The binder covers a patch of a Pirellulaceae protein containing a regulator of ribonuclease activity B domain. This surface takes in a sheet dotted with acidic and aromatic side chains, the sheet's exposed edge, and a neighbouring helix and loop. The binder, a 72-residue minibinder, lays a helix across the sheet and pairs a strand with its edge.

Target sequence: MFDPEAKAVTAQALKQIEADGSDLSKPIEMDFFVAVPSQEAGDQVADEARKIGFETSVEQDEESGEWTCYCTKTILATVDAVFDIEESLDDLADPFGGYSDGFGTFGNKDED

Starting binder sequence: MSRLQRRLIRRARAYAAYELARLFGRRPGNYRPTVIVNPDQPYIARVLIHISGEPLRIAVVTLRPDGEARRR

This is the structural model for those sequences.
Amino acid sequence: MFDPEAKAVTAQALKQIEADGSDLSKPIEMDFFVAVPSQEAGDQVADEARKIGFETSVEQDEESGEWTCYCTKTILATVDAVFDIEESLDDLADPFGGYSDGFGTFGNKDED
Amino acid sequence: MSRLQRRLIRRARAYAAYELARLFGRRPGNYRPTVIVNPDQPYIARVLIHISGEPLRIAVVTLRPDGEARRR
């Protein structure tokens, strides 16, 4: 589903990543967050995400008890690419009660 | 990213969610964080917080040099 607010937020994030010294014309490793209701759901999301090229780690936040399946991939980070991945992970997670919940990155400034 | 860098991102996300729950009395259901770390200042994470219908918020999370994220 198209959400213009979401793309605008992503665009602002990429602008900040570039301002911090990253080269957006080169691949950037992105850590995508998939919220899940349980460890079992997280493991199921992880299995499906690995089939489409993500590295995965299912973790529970010690303070909240919330579960996340972290899906990491190196991509050419454009607004459309990030949005397409978030939508794909959201669709992938939906049968297991999960949903795409953002992403994080250090950029690629220090990569050689 | 290194294992430490991934851990810093994930801790910053969790800390921002904790702070949101504290500020609002519970975690907003439409919260979506974006975590950006400048490698020149790896102990500071900026968490862009999008809550639909709200202005974009930026939480600054300070992490210990060894990568621990704690309430200060």

All structures and effects on binding described here are computed, not measured. Changes are always to the binder, and each mutant is built on and compared with the best design so far, initially the starting sequence. Only changes from a mutant predicted to be beneficial are carried forward.

What happens with Ala14→Asp and Leu48→Ile? Ala14, in the binder's helix, grazes target Asp61, while Leu48, in its second strand, rests on target Ala13.

Result: The pair is predicted to be neutral. Ile48 keeps the old contact and adds target Gln12, while Asp14 sits near the like charge of Asp61. The effects may be small or may cancel.

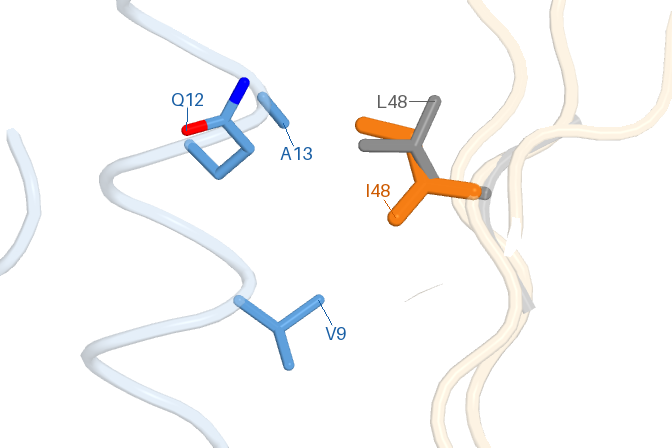
Leu48→Ile beside target Val9, Gln12 and Ala13, with the old side chain gray, the new one orange and target residues blue. The close-ups each come from a single predicted structure, whose polar contacts are dashed; a bond that most other predictions lack is treated as absent in the text.

How does the helix take Leu8→Phe and Arg10→Val? Leu8 touches target Phe106, and Arg10 lies on target Tyr70 while forming salt bridges with target Asp31 and Glu59.

Result: This mutant is predicted to be deleterious. Phe8 still meets Phe106 and Val10 touches Glu59 and Tyr70, but both bridges vanish and binder Arg6 switches acidic partners. Removing a positive charge from an acidic patch is the likelier cause.

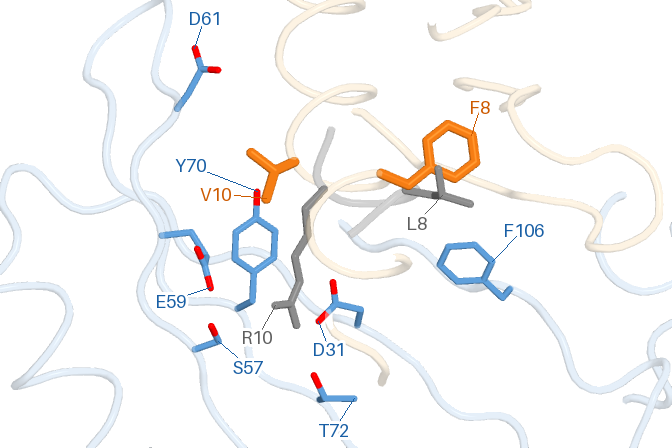
Arg10→Val and Leu8→Phe, with target Asp31, Glu59, Tyr70 and Phe106.

What does Val37→Tyr do in the binder's first strand? The valine makes a backbone hydrogen bond with target Thr105 and leans on target Phe106.

Result: The change is predicted to be strongly deleterious. Tyrosine keeps both interactions, so the contacts do not readily explain this. Perhaps its ring fits less well than valine, whose branching near the backbone suits a strand.

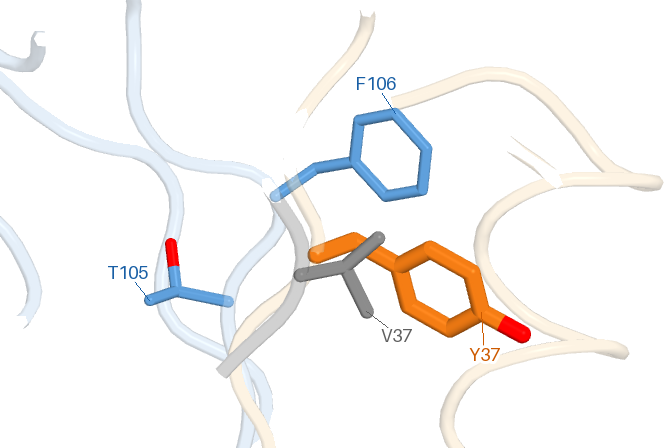
Val37→Tyr next to target Thr105 and Phe106.

What follows from Thr34→Met and Arg46→Ser, one in each strand? Thr34 contacts target Phe103, while Arg46 lies along target Gln16 and forms a salt bridge with target Asp20.

Result: Together they are predicted to be neutral. Met34 additionally reaches target Val9 and Ala13, and Ser46 loses the bridge but hydrogen-bonds to Gln16. Extra nonpolar contact may offset the missing charge pair.

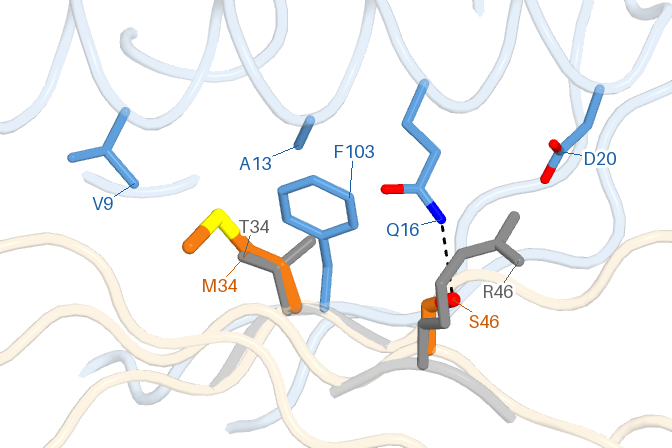
Thr34→Met and Arg46→Ser among target Val9, Ala13, Gln16, Asp20 and Phe103.

How do the loop changes Met1→His and Gly53→Tyr fare? Binder Met1 hydrogen-bonds through its backbone to target Glu29 and nestles against that residue and target Thr105 and Phe106. Gly53 just brushes target Glu5.

Result: The combination is predicted to be strongly deleterious. The binder cannot be placed reliably on the target, so there are no new contacts to interpret and neither change can be singled out.

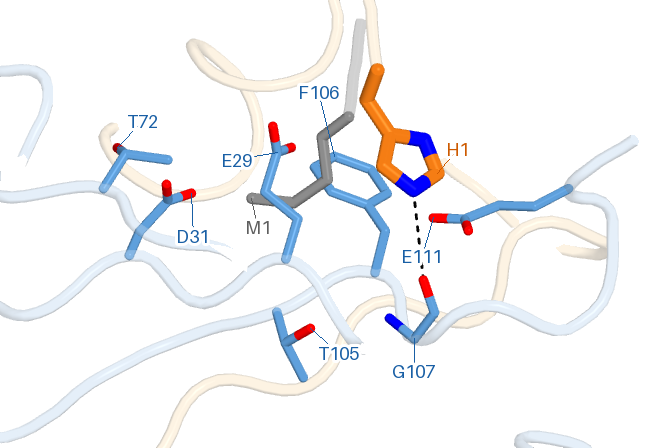
Met1→His, with target Glu29, Thr105 and Phe106.

What about Arg27→Asn with Arg46→Pro? Arg27 reaches from a loop to form salt bridges with target Glu66 and Asp101, and Arg46 meets target Gln16 and Asp20.

Result: This mutant is predicted to be strongly deleterious. Neither replacement keeps a lasting hold on the target. The lost charge pairs probably contribute, and proline, lacking a backbone amide hydrogen, may also disturb the second strand.

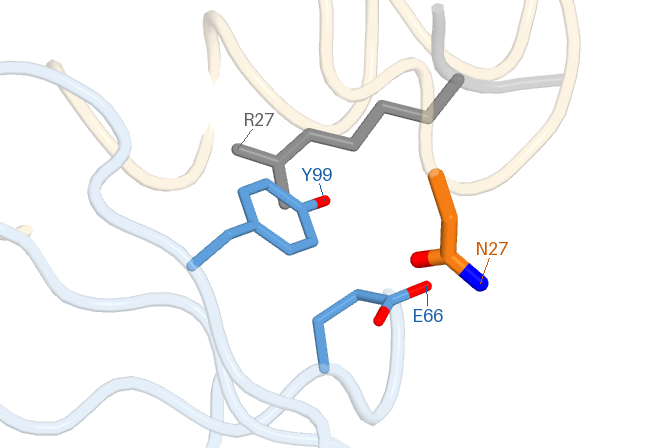
Arg27→Asn with target Glu66 and Tyr99, the old binder overlaid on the new pose.

What if Arg27→Asn comes with Pro39→His instead? Pro39, in the loop after the first strand, sits against target Lys109 and Asp110.

Result: The pairing is predicted to be deleterious. Asn27 again loses touch with the target, while His39 contacts target Phe106 and Lys109. Both mutants with Asn27 do poorly, suggesting that the arginine matters, though neither isolates it.

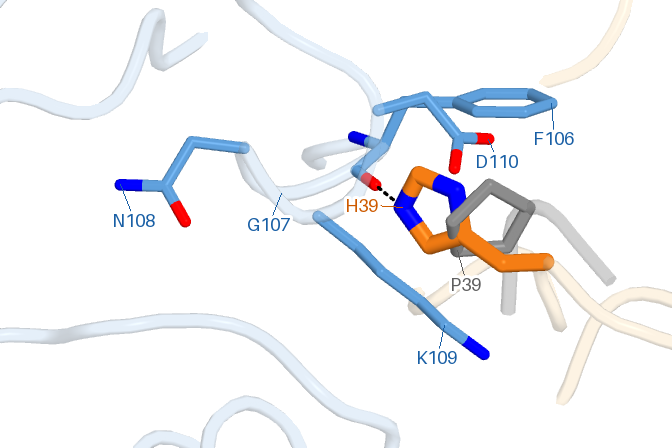
Pro39→His beside target Phe106, Lys109 and Asp110.

How does the design respond to Arg6→Val and Val35→Ala? In the helix, Arg6 bridges to target Glu29 and Glu55 and touches target Thr72. In the first strand, Val35 covers target Phe33 and makes backbone hydrogen bonds with target Phe103 and Thr105.

Result: The effect is predicted to be strongly deleterious. Val6 has no consistent partner, and Ala35 keeps the backbone bonds but no longer reaches Phe33. Lost charge pairing, lost nonpolar contact or both could be responsible.

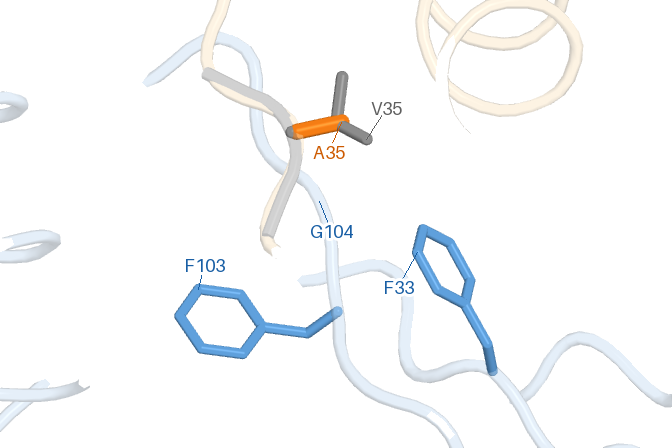
Val35→Ala near target Phe33, Phe103 and Gly104.

What does Asn38→His do on its own? This loop asparagine rests against target Asp20.

Result: It is predicted to be deleterious. His38 still touches Asp20, and binder Ser52 gains a hydrogen bond to target Asp3, so the contacts leave the decline unexplained.

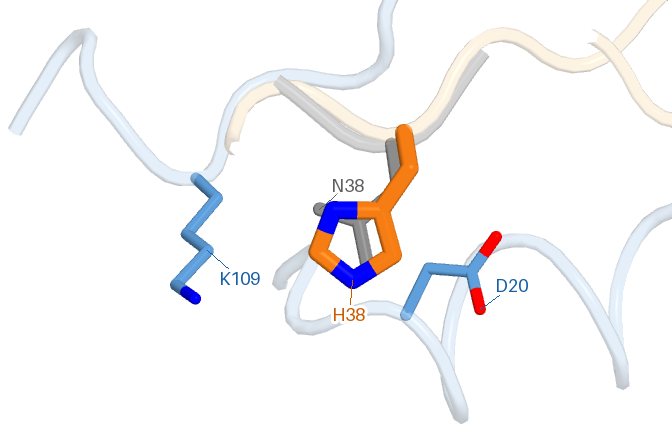
Asn38→His with target Asp20 and Lys109.

Where do Met1→Ile and Leu48→Tyr lead? Binder Met1 contacts target Glu29, Thr105 and Phe106, and Leu48 contacts target Ala13.

Result: These changes are predicted to be neutral. Ile1 retains only Phe106, and Tyr48 moves to target Gln16. Both positions seem to allow some variety.

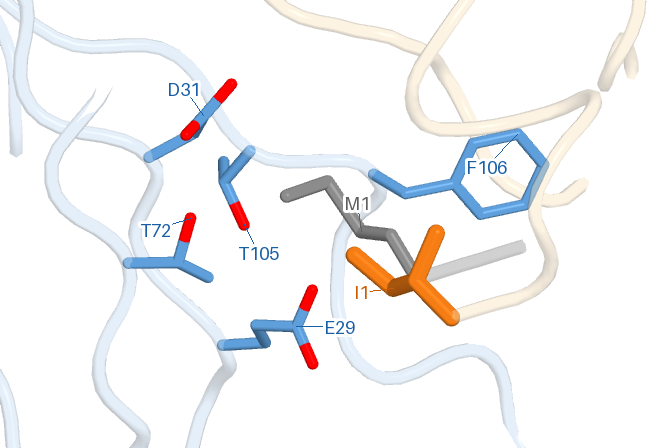
Met1→Ile with target Glu29, Thr105 and Phe106.

What comes of Gln5→Asp and Arg10→Tyr in the helix? Gln5 lies against target Phe106, while Arg10 pairs with target Asp31 and Glu59.

Result: The mutant is predicted to be deleterious. Asp5 hardly reaches Phe106, and Tyr10 touches target Glu59 and Tyr70 without salt bridges. As with valine, an uncharged residue at position 10 seems a poor substitute, although the added acid may share the blame.

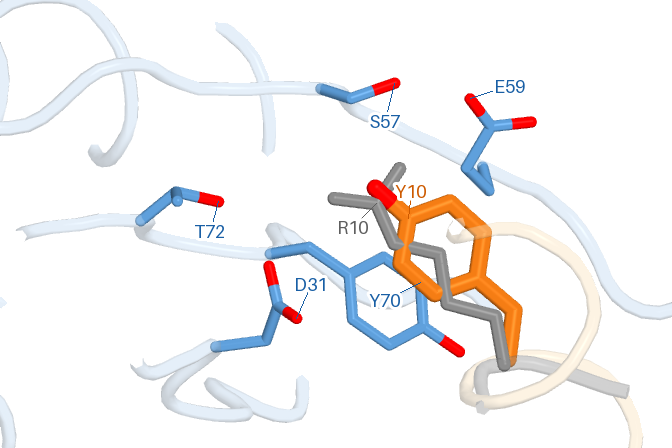
Arg10→Tyr among target Asp31, Glu59 and Tyr70.

What is the effect of Ser52→Pro? The serine, in a loop after the second strand, makes only glancing contact with target Glu5.

Result: The change is predicted to be beneficial, and this mutant becomes the best design so far. Pro52 merely grazes target Asp3, while binder Asn30 picks up target Tyr99. Local contacts explain little, but proline restricts the backbone and may steady the loop.

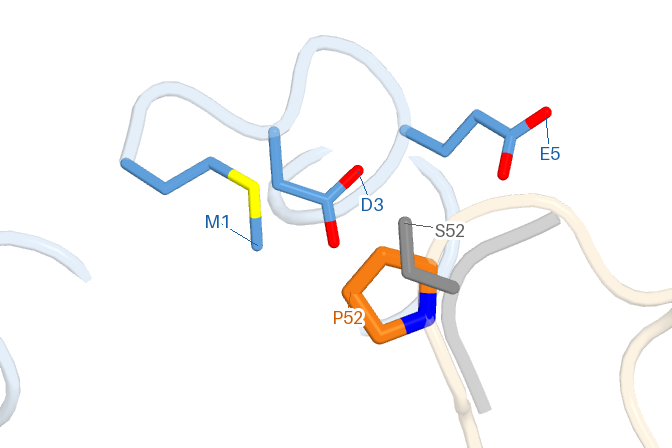
Ser52→Pro near target Met1, Asp3 and Glu5.

With Pro52 in place, what do Arg32→Lys and Asp40→Ile do? Arg32, in the first strand, now touches target Asp101, and the loop residue Asp40 forms a salt bridge with target Lys109.

Result: They are predicted to be deleterious. Neither new residue stays in contact with the target. Lysine preserves the charge but may not replace arginine's broad, flat tip, and isoleucine cannot form the bridge, so either loss could count.

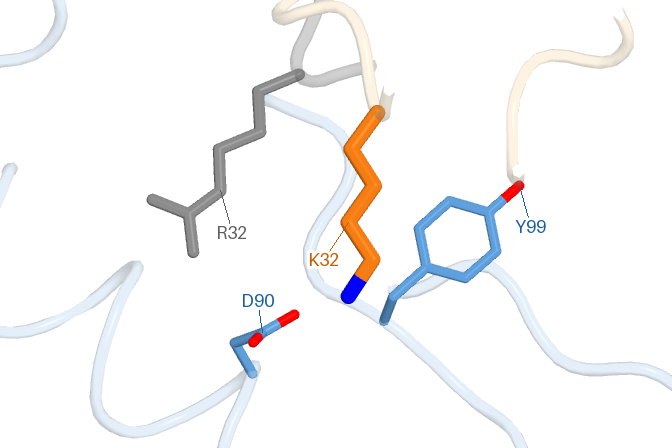
Arg32→Lys with target Asp90 and Tyr99, the old binder overlaid on the new pose.

How does the first strand take Pro33→Leu and Val37→Ile? Pro33 touches target Asp101 and shares a backbone hydrogen bond with target Phe103. Val37 bonds to target Thr105 and leans on target Phe106.

Result: This pair is predicted to be strongly beneficial, and both changes join Pro52 in the best design so far. Leu33 adds a backbone hydrogen bond with Asp101, Ile37 keeps valine's contacts, and binder Arg32 gains a salt bridge to target Glu86. Leucine supplies the amide hydrogen that proline lacks, plausibly helping by extending the strand pairing. Isoleucine, branched like valine and smaller than tyrosine, may also contribute.

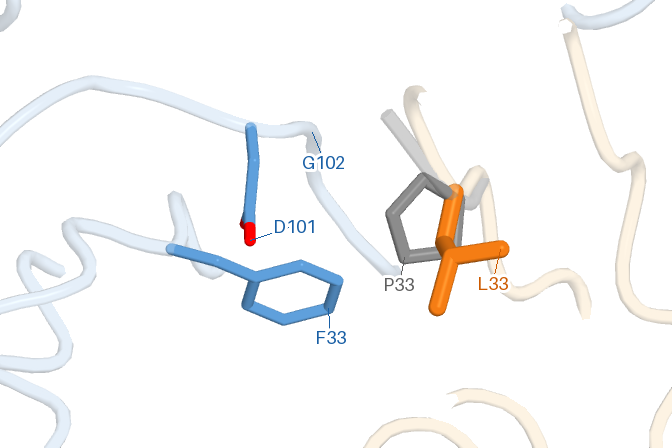
Pro33→Leu beside target Phe33, Asp101 and Gly102.

What happens with Val35→Thr and Pro42→Leu? Val35 covers target Phe33, and the loop residue Pro42 now touches target Phe106.

Result: The outcome is predicted to be strongly deleterious. Leu42 still meets Phe106, but Thr35, like alanine earlier, keeps its backbone bonds and loses Phe33. This suggests that position 35 needs both bulk and nonpolar character, although removing the loop's proline could also matter.

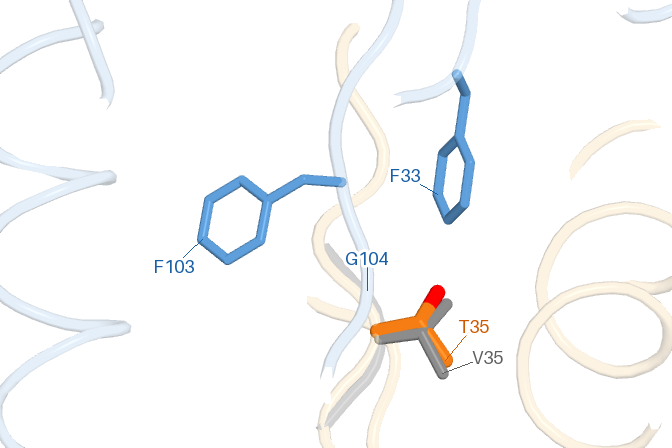
Val35→Thr near target Phe33, Phe103 and Gly104.

What about Ile36→Arg with Arg70→Lys? From the first strand, Ile36 fits against Ala13, Gln16 and Ile17 of the target's helix. Arg70, near the binder's end, has no regular partner.

Result: The mutant is predicted to be neutral, but the binder sits differently on the target. Arg36 makes no lasting contact, while Lys70 bridges to target Asp90 and touches target Tyr99. This says little about whether arginine would fit in the original arrangement.

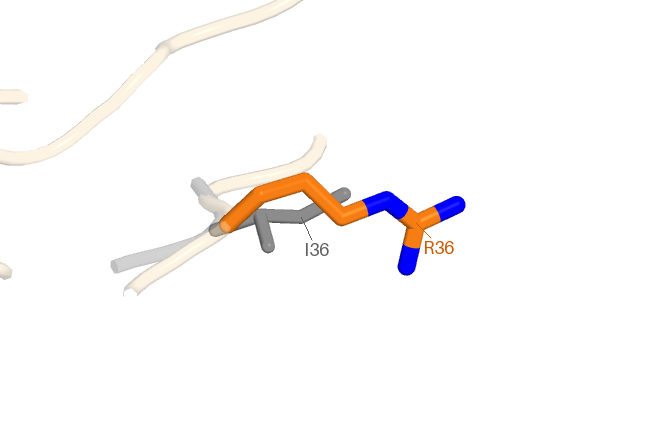
Ile36→Arg, with the old binder overlaid on the new pose and no target residue near enough to draw.

How do Arg13→Val and Ile36→Tyr fare? Arg13, in the helix, lies on target Phe33, hydrogen-bonds to target Thr68 and Tyr70, and bridges to target Asp101. Ile36 sits against the target's helix.

Result: Together they are predicted to be strongly deleterious. Val13 retains only Phe33. Tyr36 keeps target Ile17, reaches target Thr105 and Phe106, and hydrogen-bonds to target Asp20. Losing the arginine's polar interactions is a likely cost, and tyrosine's bulk may add to it.

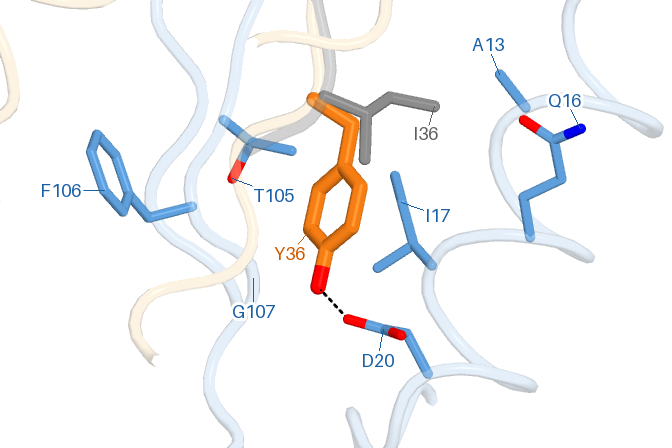
Ile36→Tyr among target Ala13, Gln16, Ile17, Asp20, Thr105 and Phe106.

What follows from Met1→Tyr and Arg13→Met? Binder Met1 contacts target Glu29 and Phe106, while Arg13 links target Phe33, Thr68, Tyr70 and Asp101.

Result: This combination is predicted to be strongly deleterious. Tyr1 preserves the old contacts, and Met13 touches Phe33, Thr68 and Tyr70 without the hydrogen bonds or salt bridge. Filling the space at position 13 is apparently not enough.

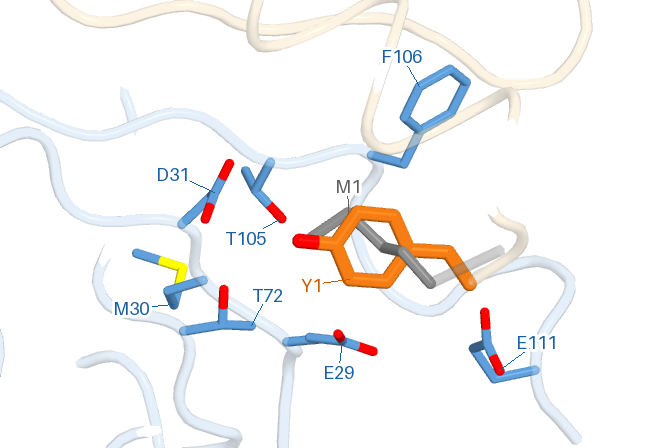
Met1→Tyr with target Glu29, Thr105 and Phe106.

What do Asn30→Asp and Arg32→His do? The loop residue Asn30 skims the target's Met1. Arg32 hydrogen-bonds to that methionine's backbone, bridges to target Glu86 and touches target Asp101.

Result: The pair is predicted to be beneficial, and both changes are kept. Asp30 remains at the margin, while His32 hydrogen-bonds to Glu86 and settles against target Met1, Asp101, Gly102 and Phe103. The ring's snug fit may outweigh the lost salt bridge, though its effect is not separated from that of Asp30.

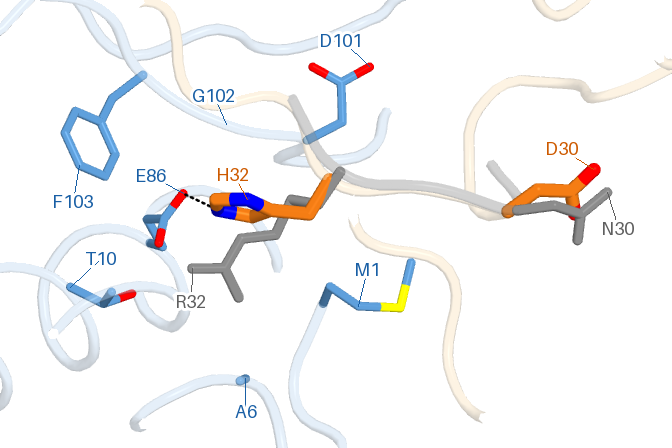
Arg32→His and Asn30→Asp with target Met1, Glu86, Asp101, Gly102 and Phe103.

That mutant is the best overall. It carries Asn30→Asp, Arg32→His, Pro33→Leu, Val37→Ile and Ser52→Pro, a set predicted to be strongly beneficial relative to the start, and its interface is modelled with confidence.

Final binder sequence: MSRLQRRLIRRARAYAAYELARLFGRRPGDYHLTVIINPDQPYIARVLIHIPGEPLRIAVVTLRPDGEARRR

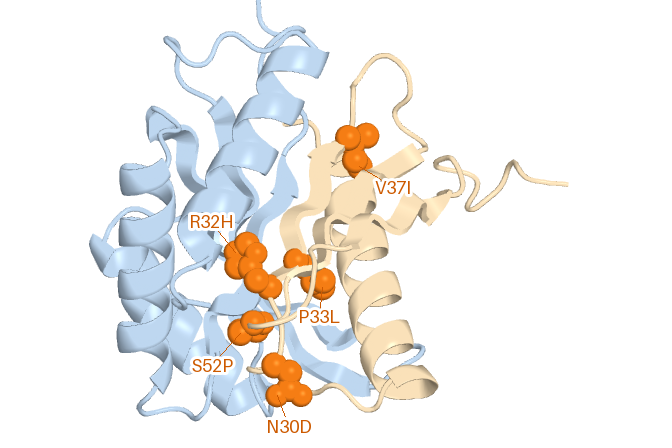
The whole final complex, with the target pale blue, the binder pale orange and side chains that differ from the start as orange spheres.

Against this target, the predictions favor a binder strand whose backbone pairs with target Asp101, Phe103 and Thr105 through positions 33, 35 and 37. The preferred strand has leucine rather than proline at 33, nonpolar valine at 35 over target Phe33, and a branched aliphatic residue at 37 against target Phe106. Binder Ile36 faces the target's helix, and His32, tried together with Asp30, fits beside target Glu86.

They also favor arginines facing the acidic sheet, most clearly at binder positions 13 and 10 and probably at 6 and 27, though all that evidence comes from paired changes. In the binder's loops they prefer proline at 52 and asparagine over histidine at 38, while positions 1 and 48 allow some latitude. What they suggest avoiding is an uncharged replacement for those arginines, a small or polar side chain at 35, tyrosine at 37, and proline where a strand needs to donate a backbone hydrogen bond.